The target is a DinB superfamily protein from Reichenbachiella.

Target sequence: MTEALATQLSQIIETALKDFESISEEQWNTKPAPEKWSKKEILGHLADSAINNIHRFVRIPQGDQTNIWYDQNYWVKASDYEHQDLESIKSLWQSLNLQIVRVWKKTWDADLQKTIPVKDETPTLQFLMEDYIDHLNHHLRQIF

Starting minibinder, 88 residues: SELERLRALSARFAAFAASGPTREEARRFEADNAGYVAQRLGDMGPPASSEGAGILALLDDLRYKIRRLAKYLVQQDPSARPEFEPVL

Here is the predicted structure of the unmutated complex.
């Protein structure tokens, strides 16, 4: 189970990085509306998602019950991805996800039903890994 | 317009999700709305206008959020899975 999810994540990242090269600088920086994220900001949000979810993936097998939840709009605003170098954001996103793949490959299937609080919910590790991929694909559809 | 109606639906979903809905309340919201969202997404081709692109984006976002709520409810109570299978 964890090996299959890790392979799936690795393939998504590899494919997306190749496909990113077909998106122009103008397309990366265009906001569809003033209140909507540009593609660059969406990629930054995916890096934020990776940062926050590594905490959950590492803590659950150890029984750590720290409630990891974050305000996505606050994180994107504080990071100011609009004014960061695009290649730096791509590199950050890639590196974080490669680390997630390594963590997932070291995760025992026996730990998949362990839980952690997330805001008001108590999802399992398996749910969080599958939801991480669903969320990633959702935002990749917004980029492409 | 369809775009205005979808913006209103998106706002209604956000308020609904924040209210902490029960399984039955979520099933009813699904029955009232998810079929429309899924059918319109299935009917749409590549958008030819900015309005069409906006409609597609709102439909996809709603589909994702409806499905995610269903996943949480099924995790809490696996016996509920048959009720939510259409959106999973």
């Amino acid at each position: 189970m964890t090996e299959a999810l890790a392979t799936q994540l690795s393939q998504i990242i590899e494919t997306a990085l190749k496909d990113f090269e077909s998106i122009s600088e103008e397309q990366w920086n265009t906001k569809p509306a003033p209140e909507k994220w540009s593609k660059k900001e969406i990629l930054g949000h995916l890096a934020d998602s990776a940062i926050n979810n590594i905490h959950r993936f590492v803590r659950i097998p150890q029984g750590d019950q720290t409630n990891i939840w974050y305000d996505q709009n606050y994180w994107v605003k504080a990071s100011d991805y609009e004014h960061q170098d695009l290649e730096s954001i791509k590199s950050l996103w890639q590196s974080l996800n490669l680390q997630i793949v390594r963590v997932w490959k070291k995760t025992w299937d026996a730990d998949l039903q362990k839980t952690i609080p997330v805001k008001d919910e108590t999802p399992t590790l398996q749910f969080l890994m599958e939801d991480y991929i669903d969320h990633l694909n959702h935002h990749l559809r917004q980029i492409f | 317009s369809e775009l205005e109606r979808l913006r209103a639906l998106s706002a209604r979903f956000a308020a609904f999700a924040a209210s902490g809905p029960t399984r039955e309340e979520a099933r009813r919201f699904e029955a009232d709305n998810a079929g429309y969202v899924a059918q319109r997404l299935g009917d749409m081709g590549p958008p030819a206008s900015s309005e069409g692109a906006g409609i597609l984006a709102l439909l996809d976002d709603l589909r994702y959020k409806i499905r995610r709520l269903a996943k949480y409810l099924v995790q809490q109570d696996p016996s509920a899975r048959p009720e939510f299978e259409p959106v999973l």

Nothing here comes from a binding experiment; every structure and every outcome is a prediction.

## Trial 1: Y64->Q

With Y64->Q in the binder's third helix, the modelled interface deteriorates sharply from that of the starting design. The tyrosine rests against two histidines on a target helix, H135 and H138. With glutamine in its place, the binder can no longer be placed on the target with confidence.

Glutamine can make hydrogen bonds, as tyrosine can, but it has no broad, rigid ring to lay against a histidine. Losing that surface is the likely problem. The starting design remains the running best.

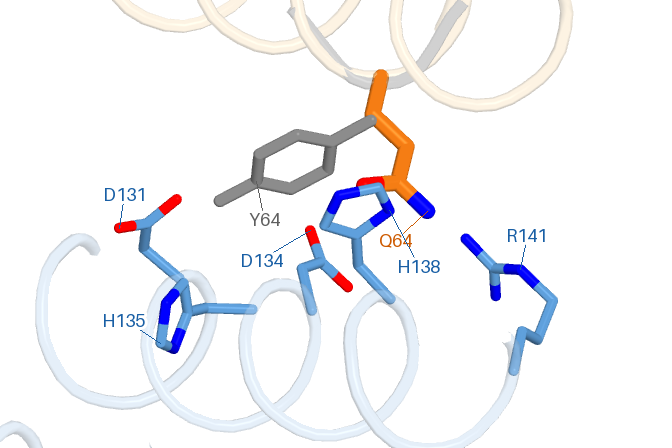
Y64->Q overlaid on the earlier design's pose, with the old side chain in gray, the new one in orange, and target residues D131, D134, H135, H138 and R141 in blue. Dashes in these pictures mark polar contacts in a single prediction; the text goes by what most predictions agree on, which may be fewer bonds.

## Trial 2: Q75->Y

Q75->Y, farther along helix 3, is inferior by the score and is dropped. The binder's glutamine does two jobs, lying against target P123 and F127 while hydrogen bonding to the backbone of target T124. The tyrosine variant has no dependable binding pose.

An aromatic ring might seem a natural partner for proline and phenylalanine. However, tyrosine is bulkier than glutamine and holds its polar group farther out, so it probably cannot fit the same space and still meet the backbone.

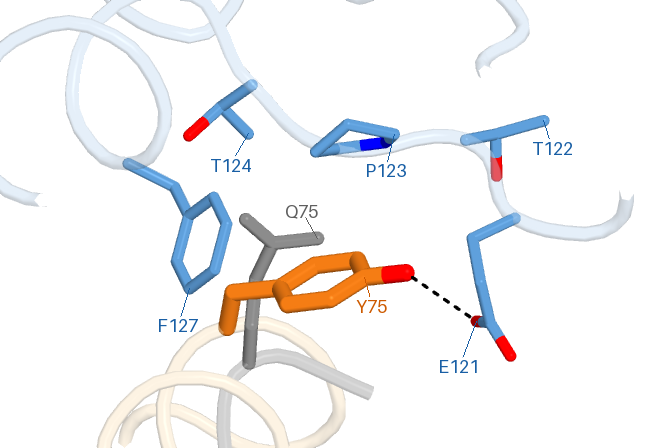
Q75->Y shown with target residues E121, T122, P123, T124 and F127.

## Trial 3: Q76->N

The substitution Q76->N is predicted to be harmless in the starting design, though it brings no gain. Binder Q76, on helix 3, forms a hydrogen bond with E121 in a target loop. Asparagine offers the same amide on a side chain one carbon shorter, and it only grazes E121. That hydrogen bond seems to be worth little in this setting, and the running best keeps Q76.

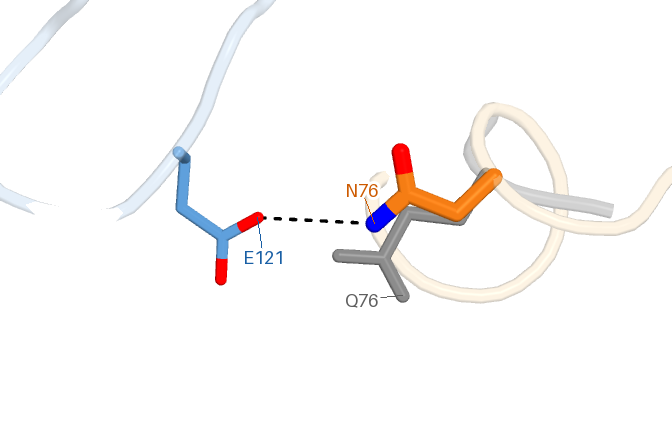
Q76->N beside target residue E121.

## Trial 4: D60->T

By the score, D60->T is level with the running best, and it is not adopted. The aspartate on binder helix 3 makes a hydrogen bond to target H138 and a salt bridge to target R141. Threonine, being uncharged, gives up the salt bridge and retains only a light touch on H138.

Other contacts shift too. Binder Y64 gains a hydrogen bond to target D131, and binder R68 reaches target E121 and F127. Meanwhile the binder loses the hydrogen bonds from D61 to target H138 and from Q76 to target E121, along with the packing of Q75 against target F127. These gains and losses may roughly cancel.

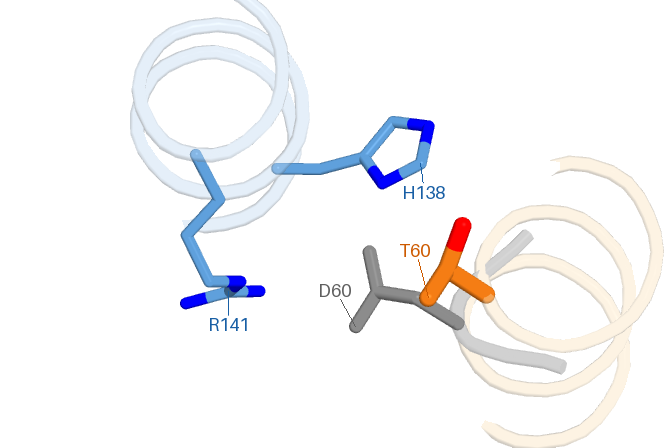
D60->T with target residues H138 and R141.

## Trial 5: Q76->K

Q76->K leaves the modelled interface about as good as before. A lysine near target E121 could in principle form a salt bridge, but this one merely brushes the glutamate, and the glutamine's hydrogen bond is gone.

Elsewhere, binder R7 pairs with target E35, binder D60 settles against target H138, and binder Y64 hydrogen bonds to target D131, while binder D61 loses its hydrogen bond to H138. The added contacts bring no net advantage, so the running best is unchanged.

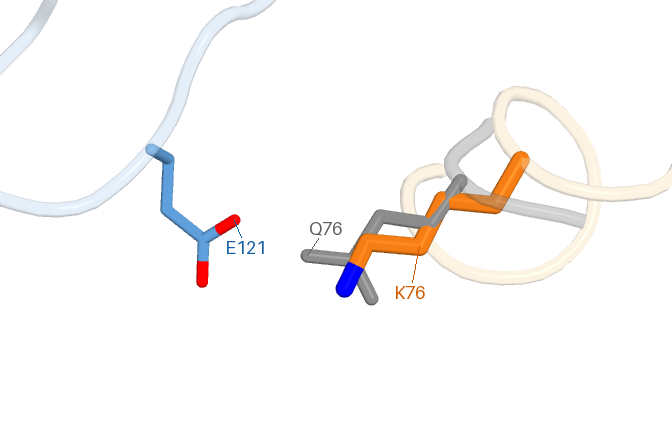
Q76->K next to target residue E121.

## Trial 6: Q75->F

Q75->F is predicted to be very harmful, and the variant has no reliable placement on the target. Phenylalanine could supply a nonpolar surface for target P123 and F127, but its side chain cannot replace the glutamine's hydrogen bond to the backbone of target T124.

Both aromatic residues tried here fare worse than glutamine, which suggests that this edge of the site prefers a slim, flexible side chain with a polar tip. Q75 stays.

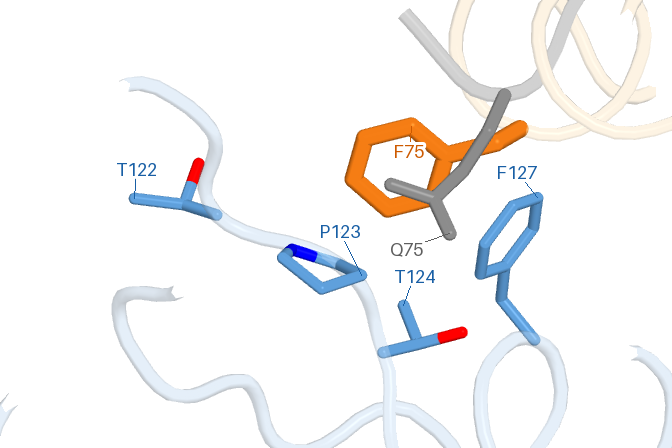
Q75->F with target residues T122, P123, T124 and F127.

## Trial 7: A80->L

The modelled interface improves with A80->L, and this variant becomes the running best. Position 80 lies in binder helix 4, where neither alanine nor leucine keeps up any contact with the target.

The differences appear on helix 3. Binder Y64 gains a hydrogen bond to target D131, and binder R68 adds a salt bridge to target E121 and packing against F127. In exchange, binder K71 loses its salt bridge to D131, Q75 its packing against F127, and Q76 its hydrogen bond to E121.

The larger leucine may pack within the binder and adjust how helix 3 is presented. Much the same new contacts appeared with D60->T without a benefit, though, so they are at best a partial explanation.

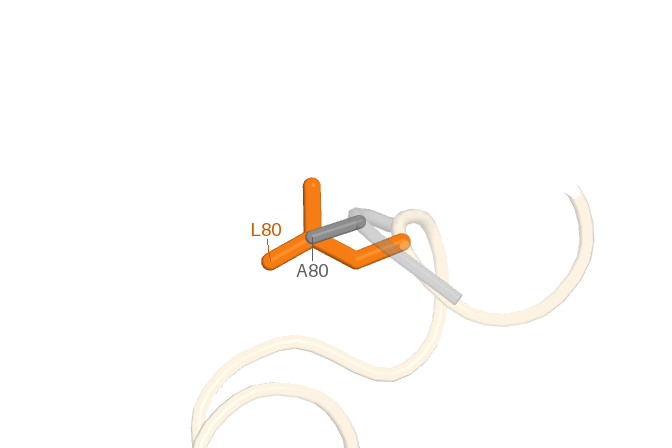
A80->L, with no target residue near enough to be drawn.

## Trial 8: Y64->Q

Made in the design that carries L80, Y64->Q is far inferior by the score. The tyrosine now lies against target D134, H135 and H138 and hydrogen bonds to D131, putting both its ring and its hydroxyl to use. Glutamine again leaves the binding pose uncertain.

The same large loss in two backgrounds strengthens the inference that Y64 anchors the binder to this target helix. The running best retains it.

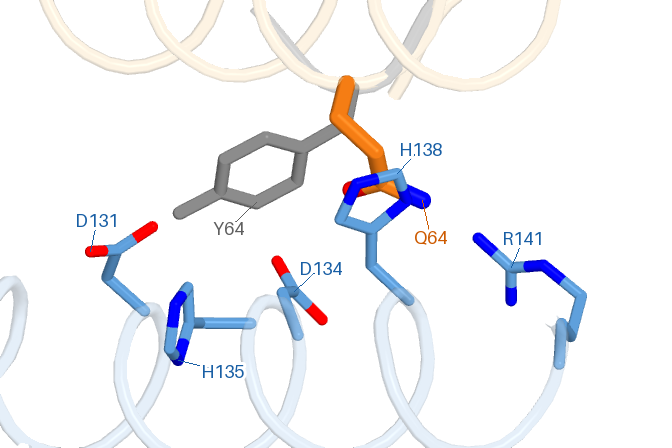
Y64->Q superimposed on the earlier design's pose, with target residues D131, D134, H135, H138 and R141.

## Trial 9: I66->F

I66->F is predicted to be helpful, and F66 joins L80 in the running best. Although position 66 belongs to helix 3, neither side chain makes lasting contact with the target, and the contacts do not explain the gain.

A helix turns about 100 degrees per residue, so position 66 should point away from the face that carries binder Y64 and R68. A larger hydrophobic group there might support the binding helix from behind.

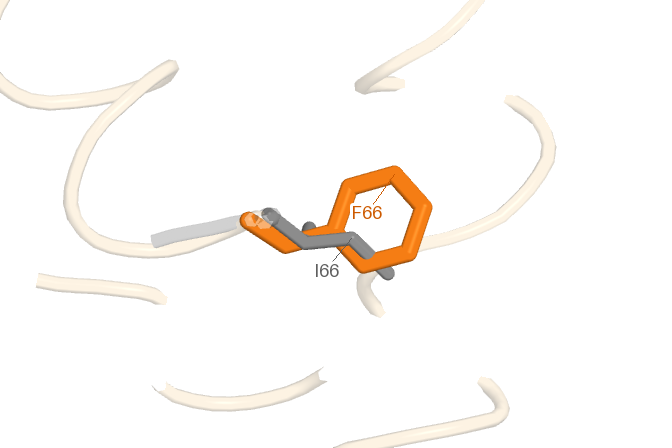
I66->F, where the target is too distant for any of its residues to be shown.

## Trial 10: R67->Q

With R67->Q, the modelled interface neither improves nor deteriorates appreciably. The arginine on binder helix 3 forms a salt bridge with target D134, whereas the shorter, neutral glutamine has no consistent partner.

Along the same helix, Y72 gains packing against target P123, D61 loses packing against target H138, and a hydrogen bond to the backbone of target T122 passes from Q75 to Q76. The salt bridge appears dispensable, perhaps because charged groups at a surface are also well satisfied by water. The running best keeps R67.

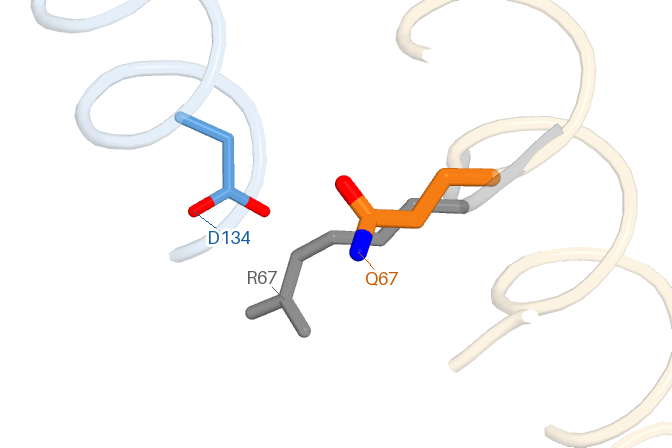
R67->Q beside target residue D134.

## Trial 11: G54->E

G54->E scores on a par with the running best and is not carried forward. The position sits early in binder helix 3, and neither residue engages the target in a sustained way. Glutamate generally suits a helix better than glycine does, but neither that tendency nor the added negative charge yields a predicted benefit here.

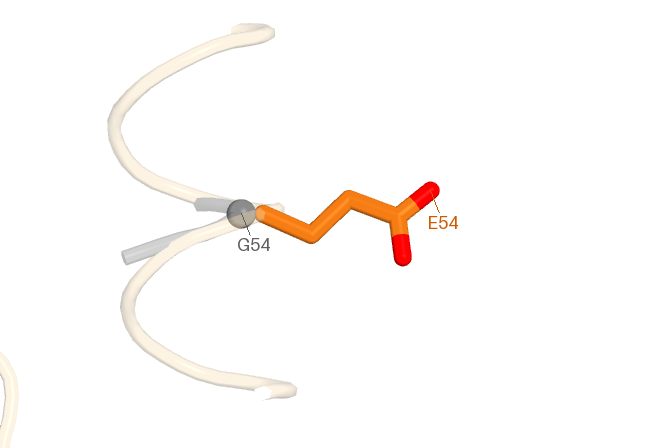
G54->E, with no target residue within drawing range.

## Trial 12: S50->A

The prediction for S50->A is neutral. This site lies about a turn before position 54 in binder helix 3 and likewise has no regular contact with the target, before or after the substitution. The serine hydroxyl seems unimportant to the interface, and alanine offers nothing extra, so S50 remains in the running best.

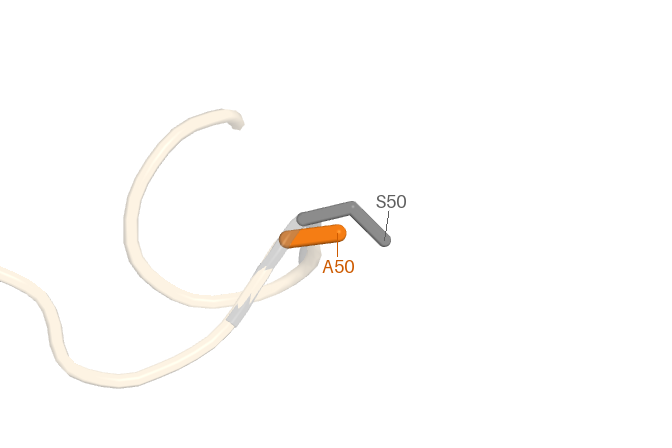
S50->A, with no target residue close enough to appear.

## Trial 13: R68->H

R68->H makes the modelled interface deteriorate severely. In the running best, this helix 3 arginine forms salt bridges with both E121 in the target loop and D131 in the target helix, and it also lies against F127 and D131. With histidine, no trustworthy pose emerges.

Histidine is shorter and mostly uncharged at neutral pH, so it probably lacks both the reach and the charge to join the two acidic residues. R68 is kept. Its neighbor R67 gave up a salt bridge at no evident cost, a reminder that adjacent arginines can play very different parts.

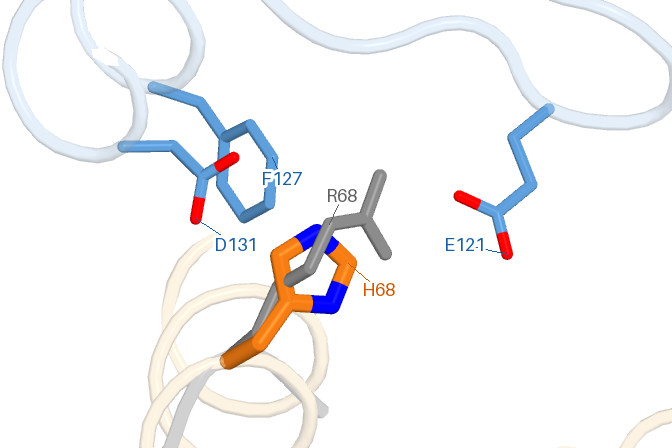
R68->H among target residues E121, F127 and D131.

## Trial 14: Q76->N

In the design carrying L80 and F66, Q76->N is far inferior by the score and is discarded. Binder Q76 now only skims target T122, and asparagine holds no contact with the target. So small a difference in contacts does not account for so large a drop.

This same substitution was predicted to be harmless in the starting design, where it even removed a hydrogen bond. Tolerance in one background therefore need not transfer to another, and these trials cannot say whether L80, F66 or the pair makes the difference.

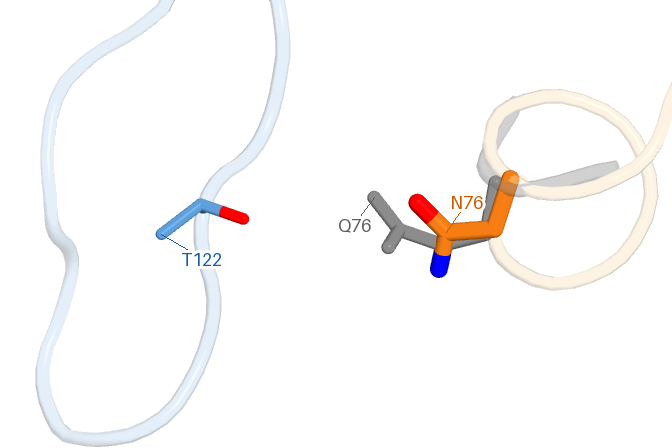
Q76->N near target residue T122.

## Trial 15: E30->V

E30->V is superior by the score, and V30 enters the running best. Position 30 is in binder helix 2, without a persistent target contact as either glutamate or valine. The change at the interface is a new salt bridge between binder K71 and target E130.

Removing a negative charge may suit a target patch rich in acidic residues, or valine may improve the binder's internal packing. Either effect would be indirect, and this trial does not distinguish them.

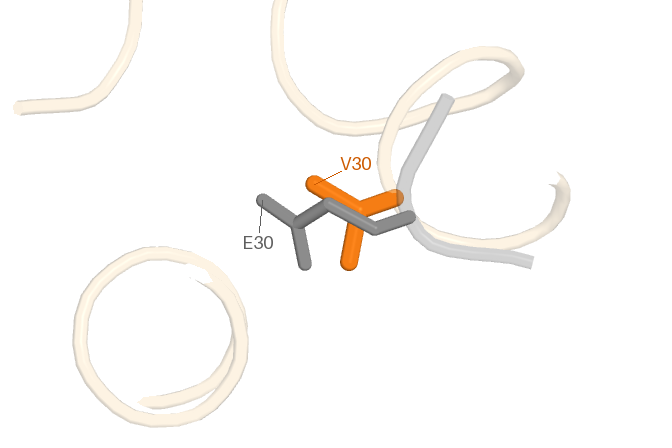
E30->V, with no target residue nearby to draw.

## Trial 16: Y36->L

Y36->L is predicted to make no real difference, and the running best keeps its tyrosine. Neither residue at this helix 2 position has a stable contact with the target. Unlike binder Y64, this tyrosine can lose its ring without an apparent penalty, possibly because leucine supplies enough hydrophobic bulk for its role within the binder.

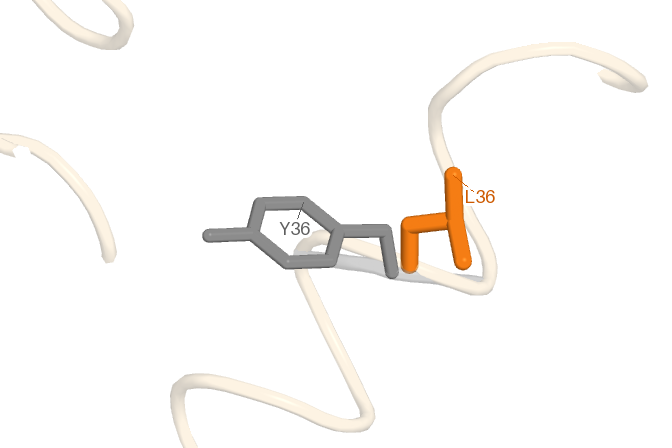
Y36->L, shown without target residues because none lies close enough.

## What this target wants from a binder

The best design overall is A80->L + I66->F + E30->V. It is far superior to the starting design by the score, and its interface is predicted with confidence.

Final sequence: SELERLRALSARFAAFAASGPTREEARRFVADNAGYVAQRLGDMGPPASSEGAGILALLDDLRYKFRRLAKYLVQQDPSLRPEFEPVL

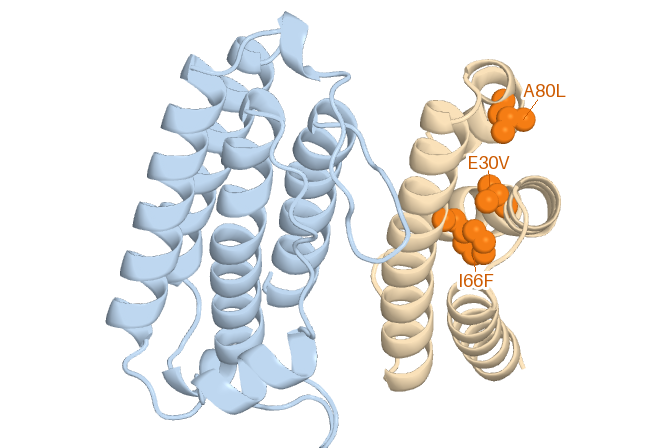
The final complex, with the target in pale blue, the binder in pale orange, and the side chains changed by A80->L + I66->F + E30->V as orange spheres.

The predictions favor a binder that lays one helix along the target's helical surface from F127 to R141 and the adjoining loop from E121 to T124. Three binder positions stand out. Position 64 favors tyrosine, whose ring meets target D134, H135 and H138 while it hydrogen bonds to D131. Position 68 favors a long, positive arginine that links target E121 and D131 and rests against F127. Position 75 favors glutamine, which fits against target P123 and hydrogen bonds to the backbone of T122 and T124.

Around these, binder K71 pairs with target E130 and D134, binder Y72 covers target E121, P123 and F127, and binder D61 engages target H138, although none of the three was substituted. The salt bridges from binder D60 to target R141 and from binder R67 to target D134 look less critical, since each could be given up separately with little predicted change.

The predictions argue against glutamine at binder position 64, histidine at 68, aromatic rings at 75 and, once L80 and F66 are present, asparagine at 76. They favor keeping the contact face intact and placing hydrophobic residues at particular sites away from it, namely valine at 30, phenylalanine at 66 and leucine at 80, where they may help the binder hold that face in position.